Target, vibriobactin-specific isochorismatase from Bacilli (possibly a single domain): MIWLDKTRYSAFAGTNLAILLKERNIEEVHLVGVCTDICILHTAVDAYNLGISTVIYANAVASFDAAGHDWALRHFEHTLGATVVK

Starting binder, a nanobody numbered sequentially along its chain: QVQLVESGGGSVQAGGSLRLSCAASGNDYYIIAMGWFRQGPGKEREGVASIIIDDGSPYYTDSVKGRFTISQDNAKNTIYLQMNSLKPEDTAMYFCAGEFLEPLSDKSVLVGAYWGRGTQVTVSS

The site spans the target's N-terminal loop (M1 to D5), a loop and helix (A11 to R24), and a strand (E28 to V32). The binder's CDR3 pairs with that strand through backbone hydrogen bonds, while CDR1, CDR2 and the framework cover the loops and helix. All structures and binding effects here are computed, and none has been tested experimentally. The starting binder is the first parent sequence, and mutations always name binder residues.

Round 1 is Y59→R + K107→E + S108→L. In CDR2, Y59 rests on target L4 and D5; in CDR3, K107 forms a salt bridge with target E27 and S108 touches E28. The combination is predicted to impair binding severely, and no reliable pose emerges. Placing an acid beside E27 may contribute, but the three effects cannot be separated.

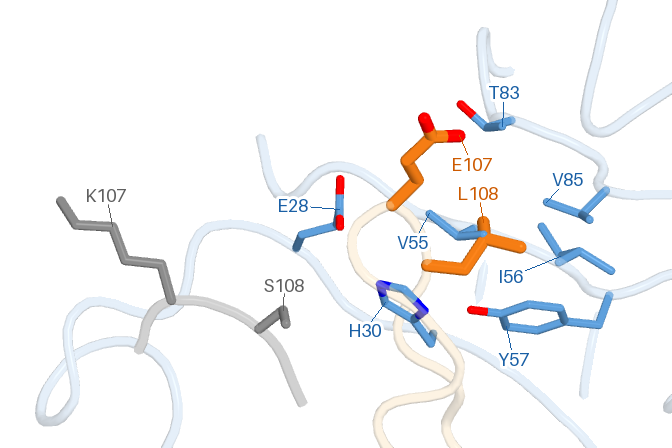
K107→E and S108→L near target E28 and H30, overlaid on the parent's pose, with old side chains gray, new ones orange and target residues blue. These views use one predicted model apiece and draw its polar contacts as dashes; the description keeps to bonds found in a majority of the models.

Round 2 is G35→S + Y59→F + G98→S. G35 (CDR1) grazes target I2 and L4, G98 (CDR3) grazes I2, and Y59 lies on L4 and D5. With these introduced, predicted affinity falls. F59 moves to target W3, and binder S50, D54 and E99 lose packing on L4, N16 and I2. Side chains at the former glycines may crowd the target's N-terminus.

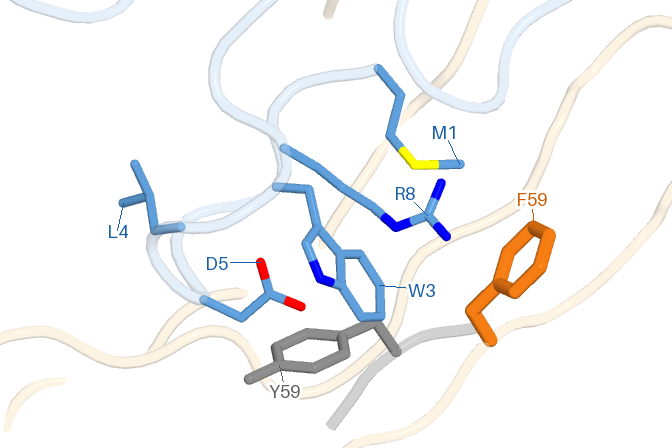
Y59→F with target W3, L4 and D5.

Round 3 is Y30→F in CDR1, where the tyrosine hydrogen-bonds to target N16 and leans on L20. It makes for an essentially unchanged binder in the model. F30 keeps neither contact and only brushes target R24, so those contacts seem dispensable.

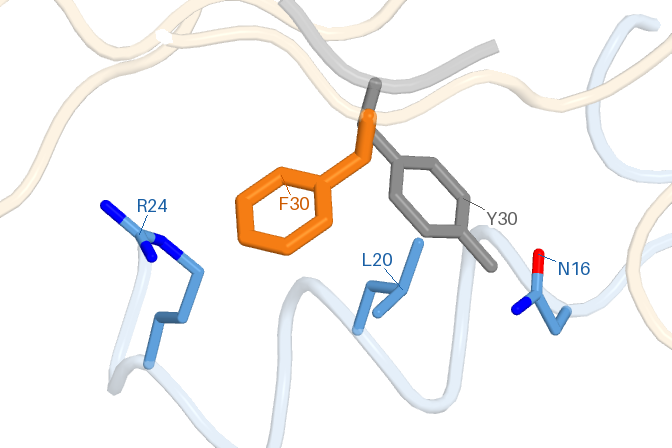
Y30→F with target N16, L20 and R24.

Round 4 takes Y59→F alone, removing the hydroxyl from the ring against target L4 and D5. The predicted hold is neither tighter nor looser. F59 just skims D5. The loss in round 2 therefore probably involves the glycine replacements, alone or combined with this one.

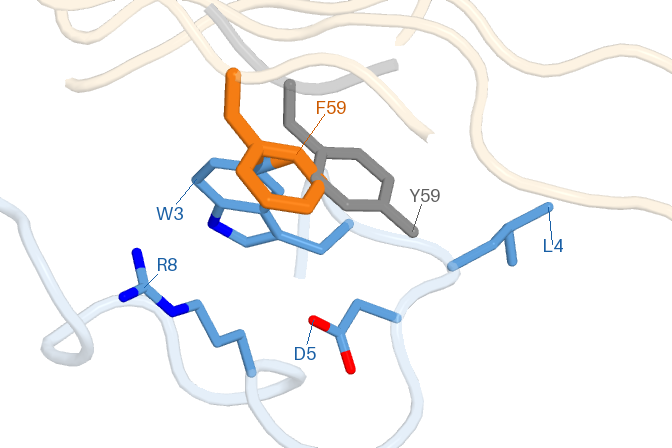
Y59→F with target L4, D5 and R8.

Round 5 is L101→R in CDR3, where the leucine lightly touches target L17 and L21. This variant is expected to bind worse. R101 sits against L17, while binder I32, I52 and D54 lose packing on L17, T15 and N16. A long, charged side chain probably suits this hydrophobic helix face poorly and displaces its neighbors.

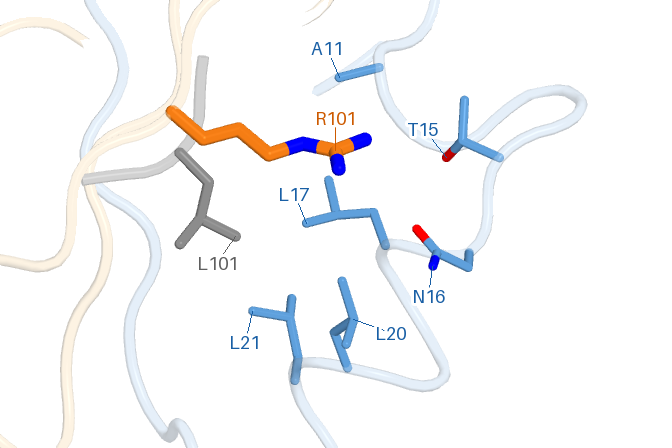
L101→R with target L17, L20 and L21.

Round 6 is S50→G, removing a CDR2 side chain that lies against target L4. It does not move predicted binding. G50 retains only a faint contact with L4, suggesting that the serine adds little.

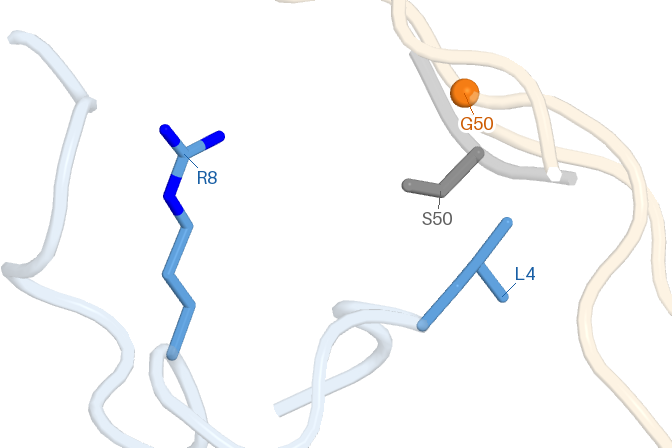
S50→G with target L4 and R8.

Round 7 is S57→R + L110→M + V111→I. S57 (CDR2) has no consistent partner. In CDR3, L110 covers target H30 and V32, and V111 contacts L17 and V29 while pairing with the strand. Computed affinity holds steady. R57 hydrogen-bonds to the target's G14 backbone, M110 keeps only V32, and I111 preserves the valine's contacts. The conservative CDR3 swaps appear tolerated, though small effects could cancel.

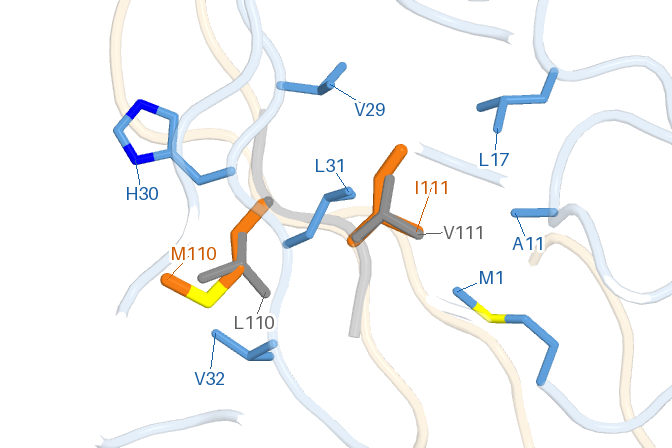
L110→M and V111→I with target L17, V29, H30 and V32.

Round 8 is A33→I + A97→S + S108→T. A33 (CDR1) grazes target I2, A97 (CDR3) grazes M1 and I2, and S108 touches E28. The result is an equivalent binder by prediction. T108 adds target H30 and binder E99 hydrogen-bonds to the A11 backbone, but packing on I2 and L4 thins, and neither I33 nor S97 holds a contact. Gains and losses may offset each other.

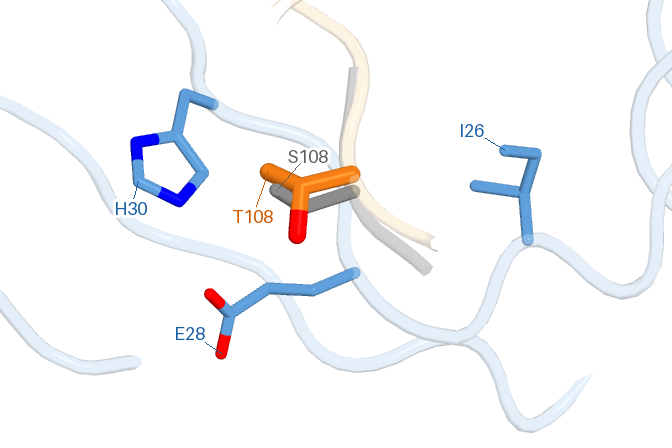
S108→T with target I26, E28 and H30.

Round 9 is I32→A + A33→L + Y114→L. I32 (CDR1) sits on target T15 and L17, while A33 and Y114 (CDR3) skim I2 and V32 respectively. The predicted hold is far looser, with no dependable pose. Losing isoleucine's hydrophobic packing is a plausible cause, but no mutation is isolated.

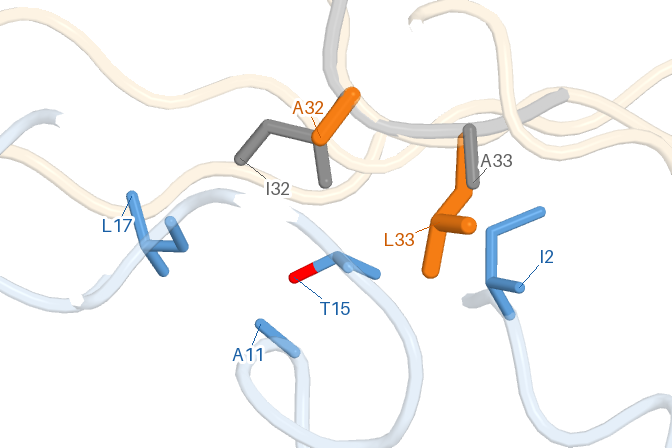
I32→A and A33→L near target I2, T15 and L17, overlaid on the parent's pose.

Round 10 is Y30→N, replacing the ring that contacts target N16 and L20 with a small amide. The variant is modeled to bind about equally. N30 hydrogen-bonds to target R24, while binder I32 and E99 slip off L17 and I2. Position 30 again looks permissive.

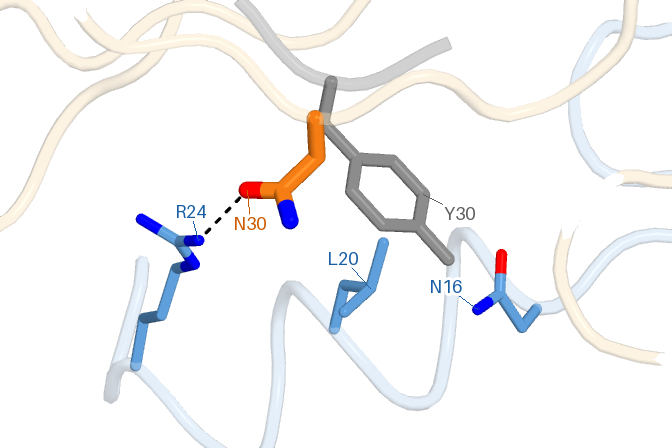
Y30→N with target N16, L20 and R24.

Round 11 is S108→T alone, beside target E28. It leaves predicted binding where it was. T108 also reaches H30, and binder V109 and W115 pick up target V29 and V34, while I52 and E99 lose T15 and I2. Threonine suits strands, but here it seems only to redistribute contacts.

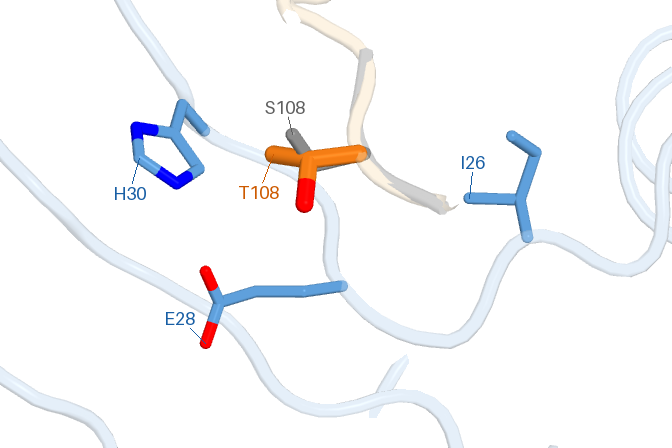
S108→T with target I26, E28 and H30.

Round 12 is V109→D in CDR3. The valine rests on target I26, and its backbone pairs with E28 and H30. With aspartate introduced, predicted affinity rises. D109 keeps these contacts, adds target L21 and forms a salt bridge with R24; binder L101 also settles onto L21. Giving R24 a polar partner without disturbing the strand pairing is the likely benefit. This becomes the parent sequence.

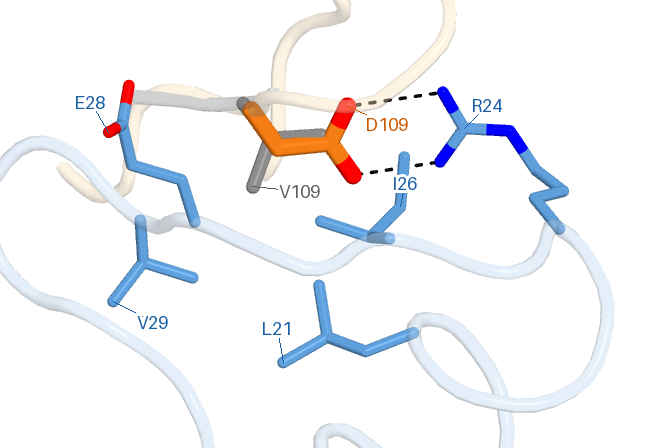
V109→D with target L21, R24 and I26.

Round 13 is D106→W + K107→H + L110→Q, all in CDR3. D106 brushes target R24 and I26, K107 bridges to E27, and L110 covers H30 and V32. Together they make for a much worse binder in the model, without a trustworthy pose. Added bulk, a lost positive charge and a polar replacement for leucine could each unsettle the paired strand.

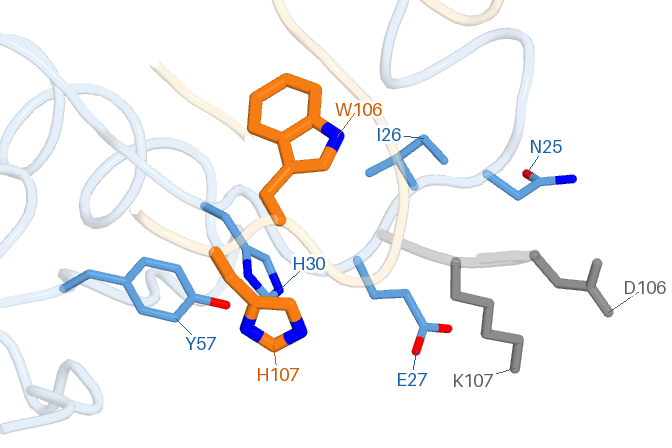
D106→W and K107→H near target N25, I26 and E27, overlaid on the parent's pose.

Round 14 is D109→N, neutralizing the side chain that forms the salt bridge with target R24. The computed hold is about the same. N109 hydrogen-bonds to R24 and keeps L21, I26 and the backbone pairing. A hydrogen-bond acceptor thus seems sufficient, even without a charge. The parent sequence keeps D109.

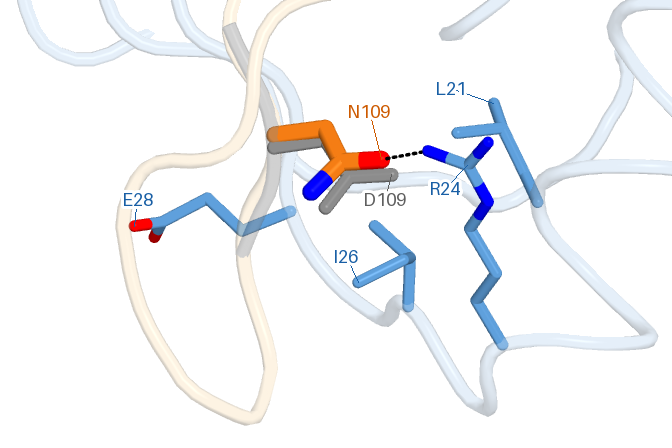
D109→N with target L21, R24 and I26.

Round 15 is D54→R in CDR2, where the aspartate lies against target N16. The variant is predicted to bind about as well as the parent. R54 still touches N16, though binder I52 and E99 lose target T15 and M1. This neutral target residue apparently accepts either charge beside it.

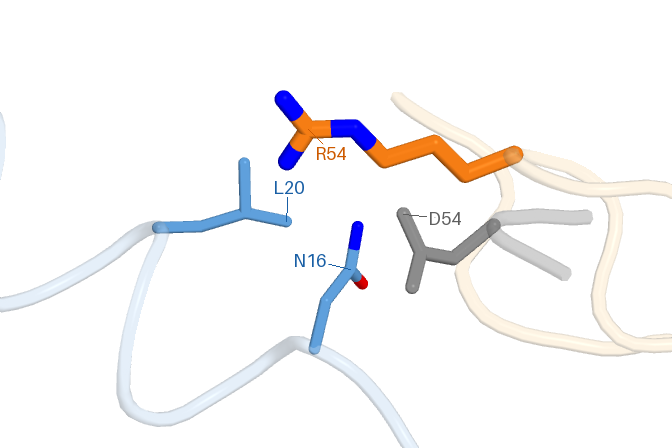
D54→R with target N16 and L20.

Round 16 is A33→W + D106→W + S108→Q. In the parent, A33 contacts target W3, D106 grazes R24 and I26, and S108 touches E28. The combination sharply impairs predicted binding. The pose shifts, and none of the new side chains finds a stable partner. The larger residues may not fit; D106→W also appears in round 13, but its own share is unknown.

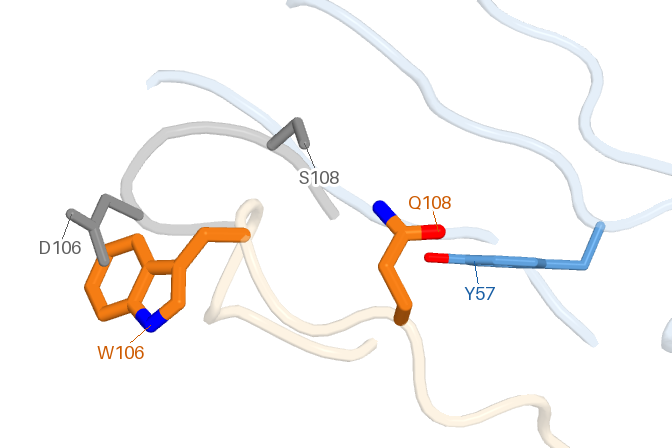
D106→W and S108→Q near target Y57, with the parent overlaid on the variant's pose.

Round 17 is E99→I + P103→I + V111→I, all in CDR3. E99 touches target M1, P103 skims R24, and V111 contacts M1, L17 and L31 while pairing with H30 and V32. With these introduced, predicted affinity rises. I99 lies on target A11, I103 still only skims R24, and I111 contacts L17, V29 and L31. Binder A113 gains a backbone hydrogen bond to V34. Better hydrophobic packing and longer strand pairing may explain the gain, though no single mutation can be credited. All three are carried forward.

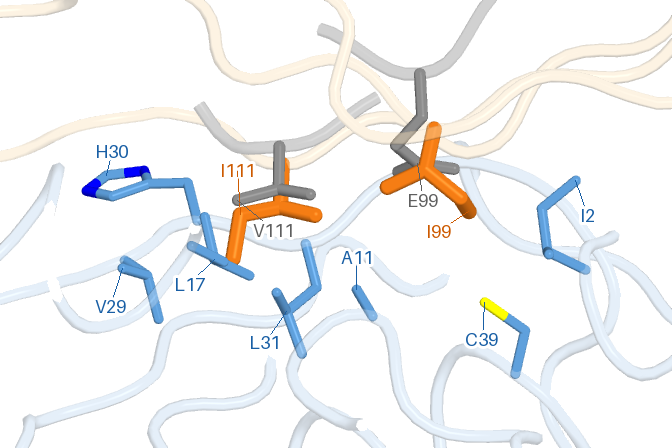
E99→I and V111→I with target A11, L17, V29 and L31.

The best design overall carries E99→I + P103→I + V109→D + V111→I. It is predicted to bind far better than the starting nanobody, with moderate confidence in the modeled interface.

Final sequence: QVQLVESGGGSVQAGGSLRLSCAASGNDYYIIAMGWFRQGPGKEREGVASIIIDDGSPYYTDSVKGRFTISQDNAKNTIYLQMNSLKPEDTAMYFCAGIFLEILSDKSDLIGAYWGRGTQVTVSS

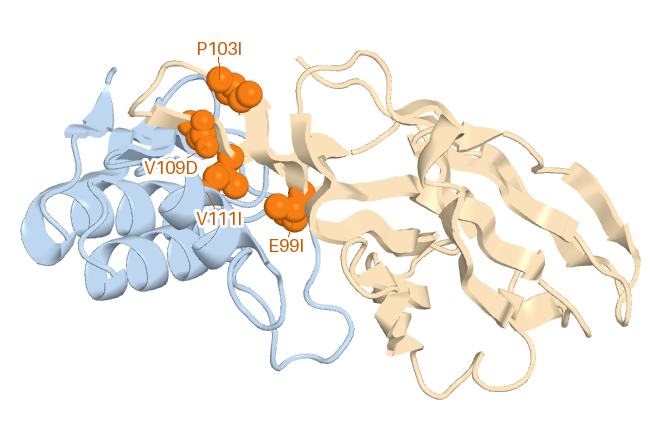
The final complex, with the target pale blue, the binder pale orange and side chains that differ from the start as orange spheres.

The predictions favor a CDR3 that pairs with the target's backbone from E27 to V34, through binder positions 107, 109, 111 and 113. Position 109 does best with a short polar side chain, aspartate or asparagine, that reaches target R24. The best model also has lysine at 107 facing target E27, a small residue at 108, and hydrophobic side chains at binder positions 32, 99, 101, 110 and 111, covering target A11, T15, L17, L21 and the strand. Binder positions 30, 50, 54 and 59 tolerate the single replacements tried, without gain.

The models disfavor arginine at binder position 101, against the target's leucine-rich helix. On the weaker evidence of combined mutations, they also argue against replacing the binder's K107, trimming I32, making L110 polar, filling in G35 and G98, or placing tryptophan at 33 or 106.